Mutating a minibinder against a SnoaL-like domain protein

The target was a SnoaL-like domain protein from Luteitalea pratensis.

Target sequence: MGLSYPMMAGLIAITATVGSDQRMEADARATLETFHVKGNAKDLDGLMEYIHDDCIVSSANQDLIRGREAFRNMYARMLSAYTNINLSVDIVETRTVGEEVEIMWYTVGRRTNATTGVVENLRSANMALFKYDQAGKMRFYRVSNHPAEPATP

Starting binder sequence: SDELLRELLRFFEKFRRSGRRPTDEEYFELLRLQVRFMDESDDDDDDEFVQFLFQEDFSDDDDDDDDLIL

Folding the sequences together gives this model.
Amino acid sequence: MGLSYPMMAGLIAITATVGSDQRMEADARATLETFHVKGNAKDLDGLMEYIHDDCIVSSANQDLIRGREAFRNMYARMLSAYTNINLSVDIVETRTVGEEVEIMWYTVGRRTNATTGVVENLRSANMALFKYDQAGKMRFYRVSNHPAEPATP
Amino acid sequence: SDELLRELLRFFEKFRRSGRRPTDEEYFELLRLQVRFMDESDDDDDDEFVQFLFQEDFSDDDDDDDDLIL
Repeated sequence: MGLSYPMMAGLIAITATVGSDQRMEADARATLETFHVKGNAKDLDGLMEYIHDDCIVSSANQDLIRGREAFRNMYARMLSAYTNINLSVDIVETRTVGEEVEIMWYTVGRRTNATTGVVENLRSANMALFKYDQAGKMRFYRVSNHPAEPATP
Repeated sequence: SDELLRELLRFFEKFRRSGRRPTDEEYFELLRLQVRFMDESDDDDDDEFVQFLFQEDFSDDDDDDDDLIL
């Protein structure tokens, strides 16, 4: 079974594109996973390394967050509201759209309310676009999330 | 874009008419539209307009779910 020159050129181009998409998607997944590791450790400085300068975050029942400084302020308040944070990521879909990576995921876990001591279960549905910054670091760029329905038996 | 805006409005009208809560799959469709709208918007859209457009009120405002995180 032989390939023609046009078919060979097409196969090579497709293979190169797939390799590039795979690197971008791996970088975005690593950013997503590392962000949650840093969050569980309450490493605010560390997790801010994964937020794009021009980020925009939309969360249910909250003001729109624009930029890294506003994100830092919001996240600092969230981290101070809980004594223990143990959250994990359940990725549903990853795909490349142009120069951005789109990830659809659930954040799932438990956190202890610092004021009441009550352990709260969390399940949120998330969608984000990830983009490289000028130094080539993959960062959160656009984020939208909402409380998810509890898992049904 | 105007198309994304129309899709967002159609999404919200669907659930306003029916009165039912979206499924997780439908929520992911909404979230995708929202991130793409934020990605395509001019850099100085009015935050109050965007928040109004994205607002979902499927529950009582007296209950706090303020601490959603990534």

The structures and binding effects described here, however plausible, were computed rather than measured.

1. The first mutant changed the binder's F to Y at position 28 and Q to F at position 51. F28 had rested on target V92, M104, Y106 and A125, while Q51 hydrogen-bonded to target D63 and L64. The mutant was predicted to bind less strongly than the parent, the best design so far, which only an improvement could replace. Y28 gained a hydrogen bond to target Y106 but left V92, and F51 lost both hydrogen bonds, perhaps the greater cost.

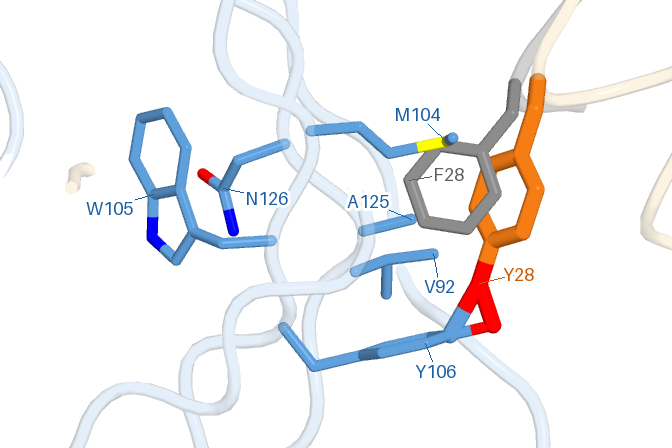
F to Y at position 28, with the old side chain gray, the new one orange, and target residues including V92, M104 and Y106 blue. Only one of the repeated predictions is pictured each time, with dashes for its possible hydrogen bonds; the text counts only contacts that most of the models share.

2. F to Y at position 28 returned with M to I at position 38, where methionine had touched target I56, S58 and R142. With these mutations, predicted affinity fell sharply. No reliable pose emerged, though isoleucine's branching may have suited the helix poorly.

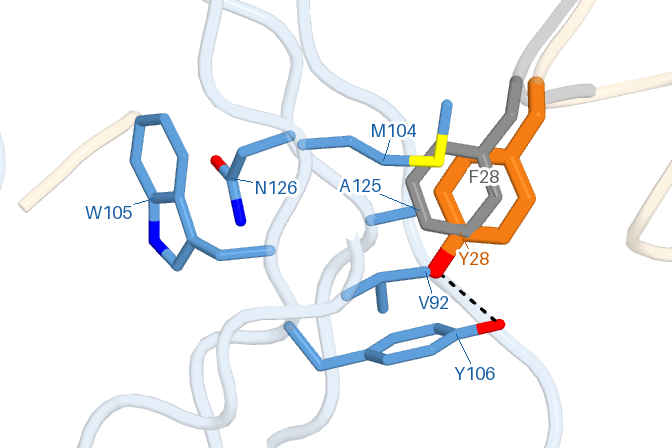
F to Y at position 28, near target M104, Y106 and A125.

3. F to Q at position 28 removed the ring lying against target M104 and Y106, and I to Y at position 69 enlarged a residue touching target Y75. Together they were predicted to be very detrimental to binding. The binder could not be placed confidently, possibly because glutamine covered the hydrophobic patch poorly.

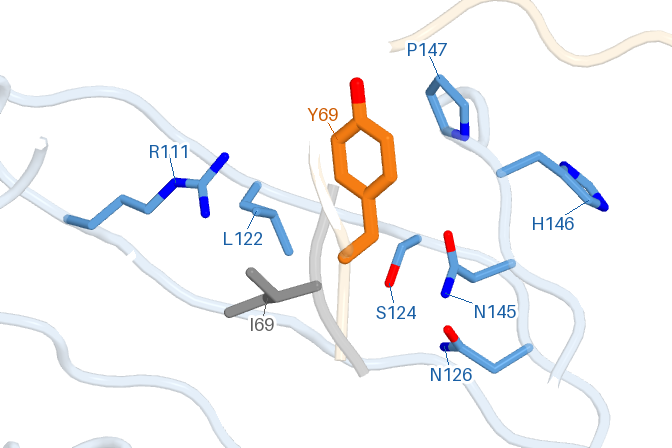
I to Y at position 69, near target R111, L122 and N145.

4. Next came E to S at position 56, which had no steady target partner, and L to F at position 68, which had leaned on target H146 and P147. Predicted recognition of the target was about equal to the parent's. F68 only grazed target residues such as L122 and N145, suggesting that leucine's packing mattered little.

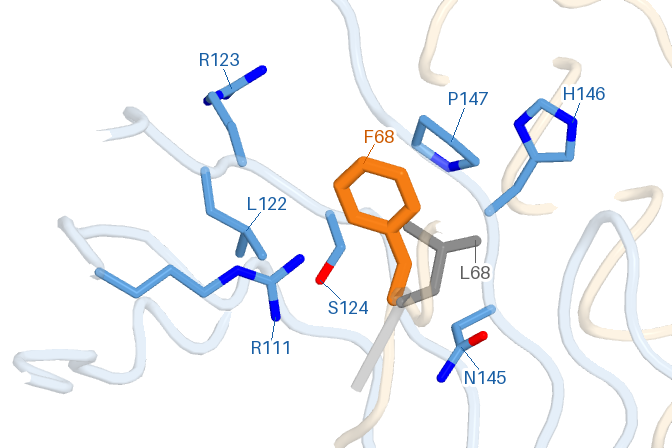
L to F at position 68, near target L122, H146 and P147.

5. D to T at position 39 was paired with V to A at position 50. D39 had touched target L129, near the acidic E100, and V50 had touched target L64. This binder was predicted to underperform the parent badly. T39 merely brushed the target and A50 made no steady contact, so lost packing may have outweighed any relief from charge repulsion.

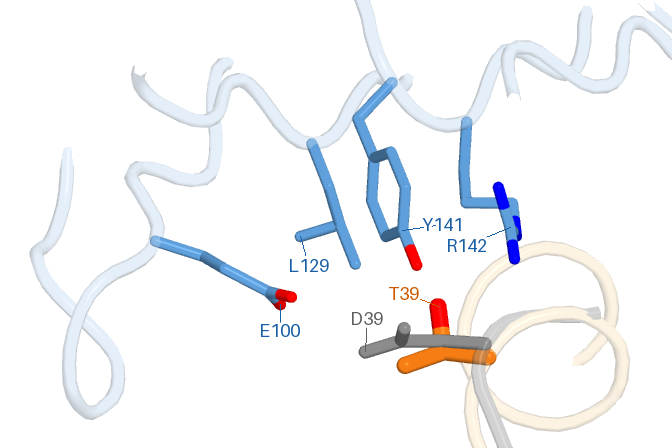
D to T at position 39, near target E100, L129 and R142.

6. R to N at position 21 and R to M at position 32 replaced two arginines, the first salt-bridged to target E149 and the second to target E93 and E102. The mutant was predicted to bind far less strongly than the parent. Its pose was uncertain, but neutral side chains cannot form salt bridges, a likely cause.

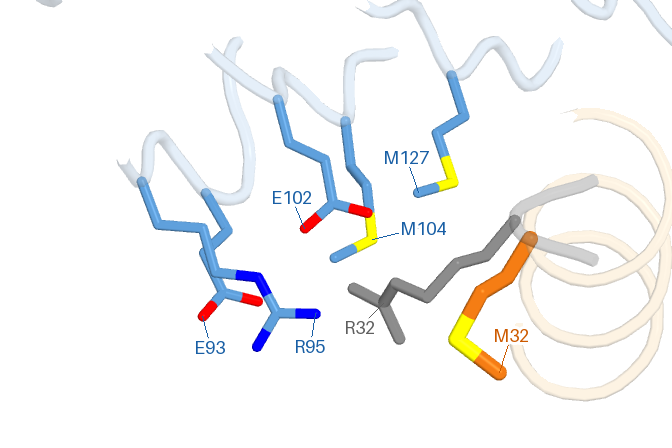
R to M at position 32, near target E93, R95 and E102.

7. The binder's tail received D to Q at position 67 and L to V at position 70. D67 had hydrogen-bonded to target Y82, and L70 had nestled among target F35, F71, W105, F140 and V143. With both changes, predicted affinity was roughly preserved. Q67 bonded to target Q62 instead, and V70 touched only target H36, so the tail's hydrophobic contacts appeared dispensable.

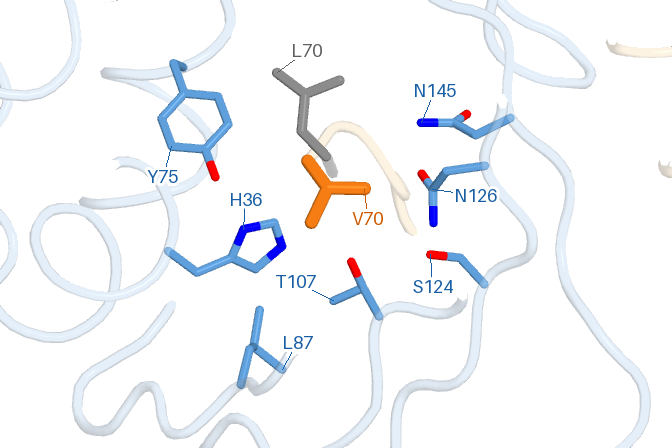
L to V at position 70, near target H36, Y75 and T107.

8. P to F at position 22, a loop site without steady target contact, accompanied R to I at position 32, the partner of target E93 and E102. The pair was predicted to be highly detrimental to binding. No dependable pose was found. Losing the arginine's charge was again a suspect, although removing proline could also have altered the loop.

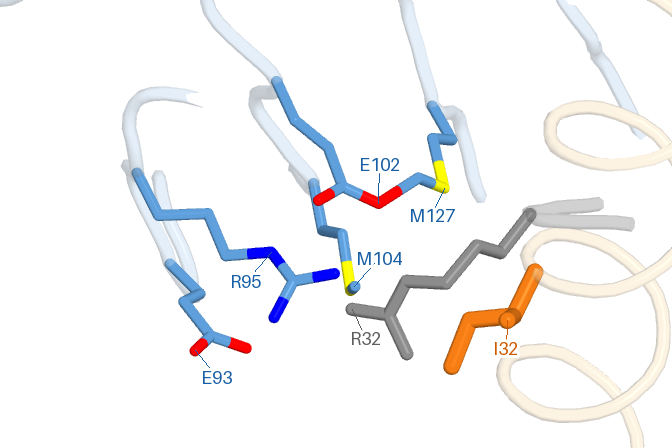
R to I at position 32, near target E93, E102 and M127.

9. This mutant combined M to E at position 38, which had lain against target I56 and S58, with D to I at position 67, which had met target M78 and Y82. Modelled recognition stayed about level with the parent's. E38 still touched target I56 and hydrogen-bonded to S58, while I67 retained target M78 and Y82. Glutamate, long and flexible, may have mimicked methionine better than isoleucine had.

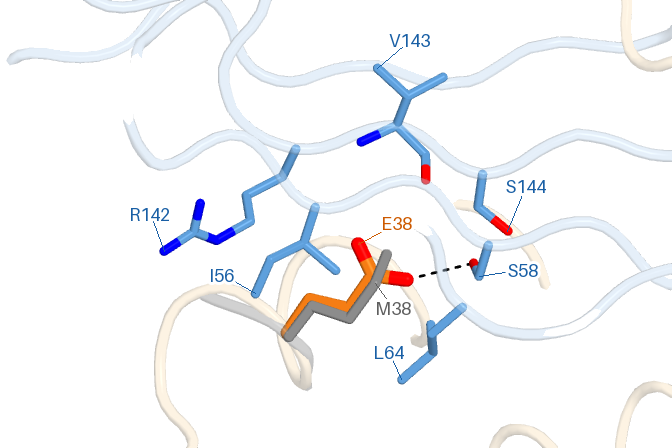
M to E at position 38, near target I56, S58 and R142.

10. Y to H at position 27 altered a ring resting on target H146, and D to A at position 65 a residue skimming target A60 and P147. The resulting binder roughly matched the parent in predicted binding. H27 scarcely reached target H146, while A65 settled against target A60 and N61. The effects may have been small or offsetting.

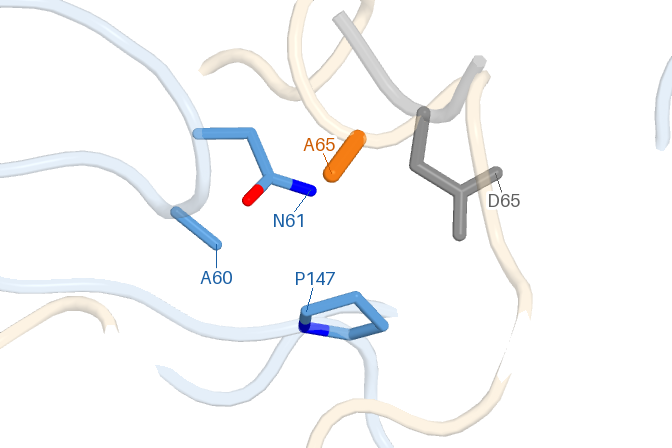
D to A at position 65, near target A60, N61 and P147.

11. V to N at position 35 came with L to N at position 68. V35 had sat among target M127, L129 and residues 142 to 144, and L68 against target H146 and P147. The mutant was expected to bind much less strongly than the parent. It lacked a trustworthy pose. Since position 68 had tolerated losing its packing, burying a polar amide at position 35 seemed the likelier problem.

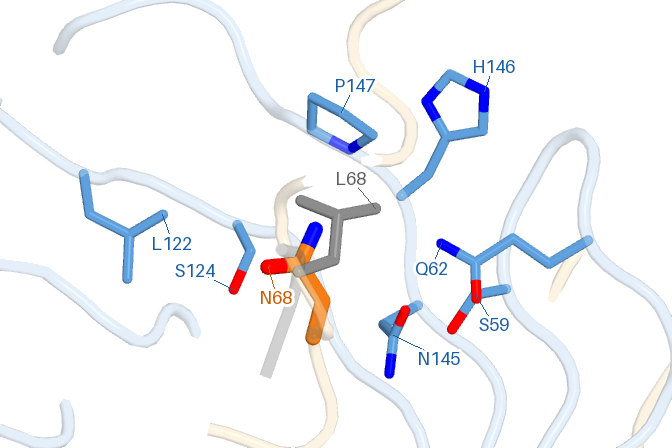
L to N at position 68, near target N145, H146 and P147.

12. The third helix took D to G at position 47 and F to L at position 54. D47 had touched target L64 and salt-bridged to R66, while F54 covered target S58. With these mutations, computed affinity dropped. Both new residues made only glancing contact, and glycine may also have loosened the helix.

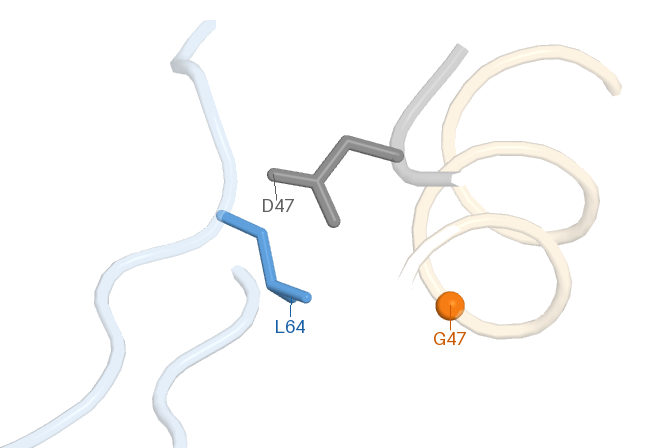
D to G at position 47, near target L64, with the old binder laid onto the new pose.

13. L to V at position 31 joined D to T at position 39. L31 had spanned target residues 125 to 127, S144 and N145, and D39 had touched target L129. The combination was predicted to be detrimental to binding. V31 reached only target M127 and S144, T39 made little contact, and binder V35 lost some packing, suggesting a less well-seated helix.

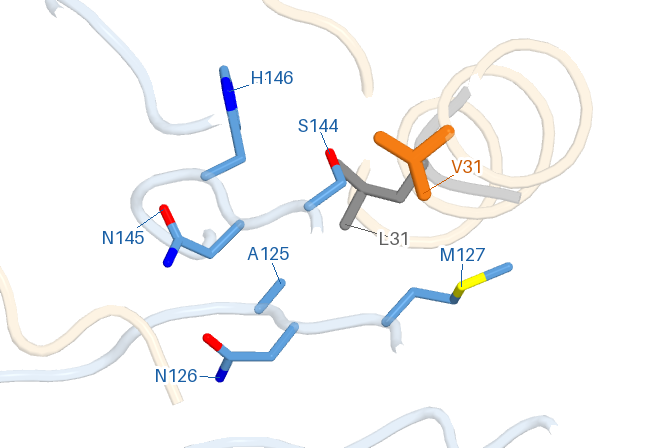
L to V at position 31, near target A125, M127 and S144.

14. L to D at position 31 put an acid where leucine had lain against target M127 and S144, alongside S to A at position 59, which had no steady contact. Predicted recognition improved, and this mutant became the parent. D31 kept those two neighbors and hydrogen-bonded to target S144 and H146, whereas A59 only brushed target A60 and N61. The new bonds offered a plausible explanation, though neither mutation was tested alone.

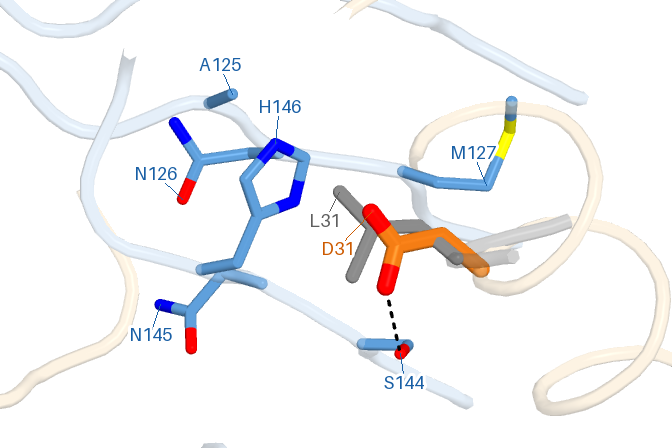
L to D at position 31, near target M127, S144 and H146.

15. The new parent received R to Q at position 21 and R to E at position 32. R21 had bonded to the backbone of target P147, and R32 still bridged target E93 and E102. This binder was predicted to underperform the parent by a wide margin. No convincing pose resulted, plausibly because E32 would have faced two like charges.

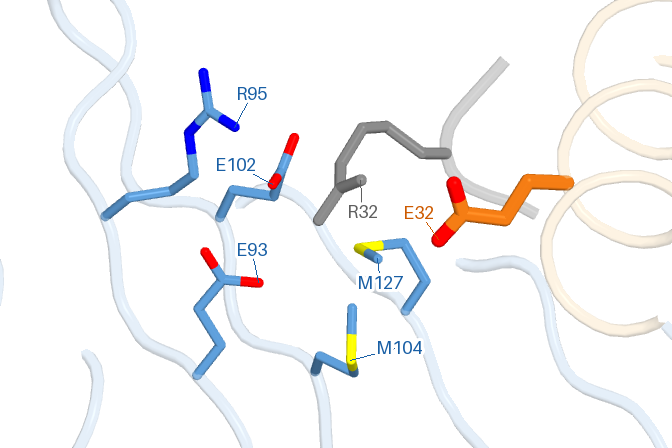
R to E at position 32, near target E93 and E102, with the mutant laid onto the earlier design's pose.

16. D to E at position 31 lengthened the partner of target S144 and H146, while L to K at position 70 replaced a residue touching target F35 and F140. The mutant was predicted to bind about as strongly as the parent, and was not kept. E31 still hydrogen-bonded to target H146, and K70 lay against target T107, L122 and S124. Either acid apparently served, and the tail again seemed adaptable.

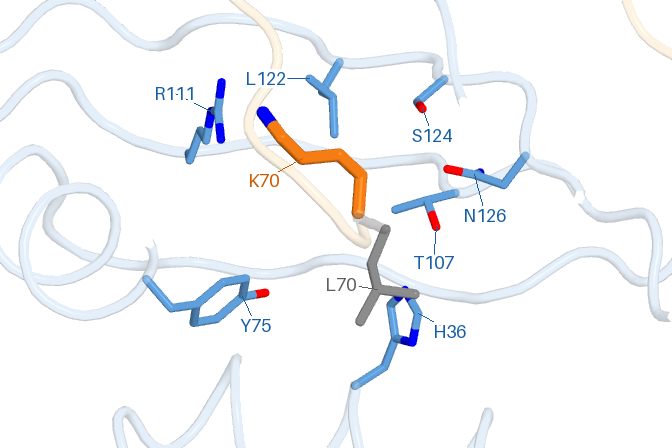
L to K at position 70, near target T107, L122 and S124.

17. D to K at position 31 and Q to M at position 34 replaced residues hydrogen-bonded to the target, the first to S144 and H146 and the second to S58. With both in place, predicted affinity plunged. The pose was unresolved, but lysine cannot accept hydrogen bonds as aspartate does, and methionine lacks glutamine's amide, so either could have contributed.

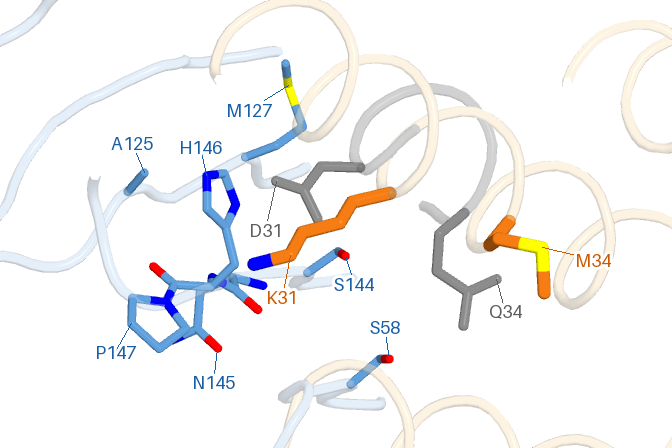
D to K at position 31 and Q to M at position 34, near target S58, S144 and H146, with the mutant laid onto the earlier design's pose.

18. V to A at position 35 trimmed the residue against target M127 and L129, and L to K at position 70 again replaced the leucine beside target F35 and F140. The pair was predicted to be severely detrimental to binding. No reliable pose was obtained. Because K70 had been tolerated earlier, suspicion fell on alanine being too small to fill valine's place.

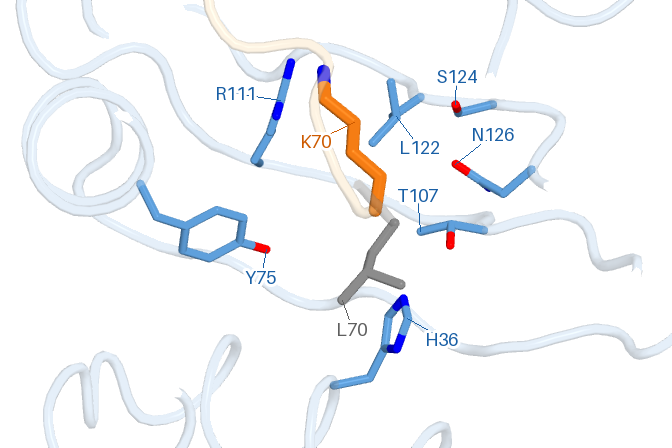
L to K at position 70, near target H36, T107 and L122.

19. Q to M at position 55 was combined with I to V at position 69. Q55 had hydrogen-bonded to target Q62 and D63, while I69 only grazed target Y75, N126 and N145. This binder was predicted to outbind the parent, and both mutations were kept. M55 rested on target Q62 and V69 on target T107 and L122, so added packing may have more than repaid the lost hydrogen bonds.

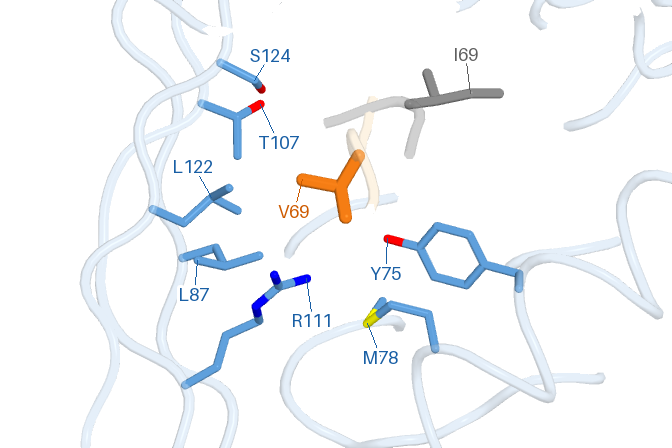
I to V at position 69, near target Y75, T107 and L122.

That mutant was the best design overall, with a confidently modelled interface and better predicted binding than the start. It carried L to D at position 31, Q to M at position 55, S to A at position 59 and I to V at position 69.

Final binder sequence: SDELLRELLRFFEKFRRSGRRPTDEEYFELDRLQVRFMDESDDDDDDEFVQFLFMEDFADDDDDDDDLVL

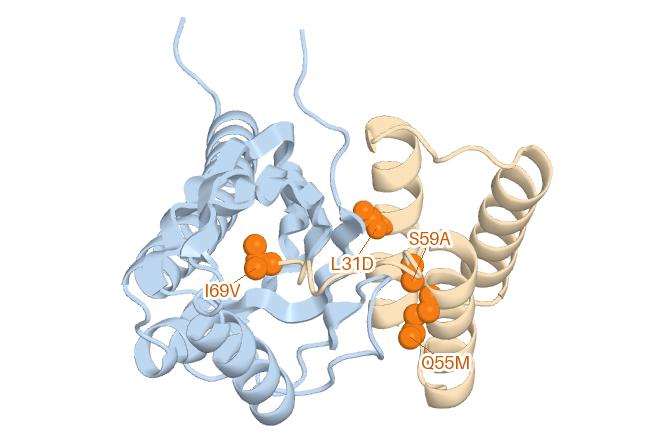
The final complex, with the target pale blue, the binder pale orange and the side chains that differ from the start as orange spheres.

The predictions favored a binder anchored by its second helix across the target's strands. That meant phenylalanine at position 28 against target M104 and Y106, an acid at 31 bonding to target H146, arginine at 32 for target E93 and E102, and valine at 35 against target M127 and L129. Support appeared to come from glutamines at 34 and 51, a long flexible side chain at 38, and aspartates at 39 and 47, the latter paired with target R66. The tail was more forgiving, with valine at 69 favored alongside methionine at 55.

Because mutations came in pairs, these individual preferences remained inferences. Within that limit, the predictions argued against polar replacements at position 28, a positive charge at 31, a neutral or acidic residue at 32, a smaller or polar one at 35, and threonine at 39.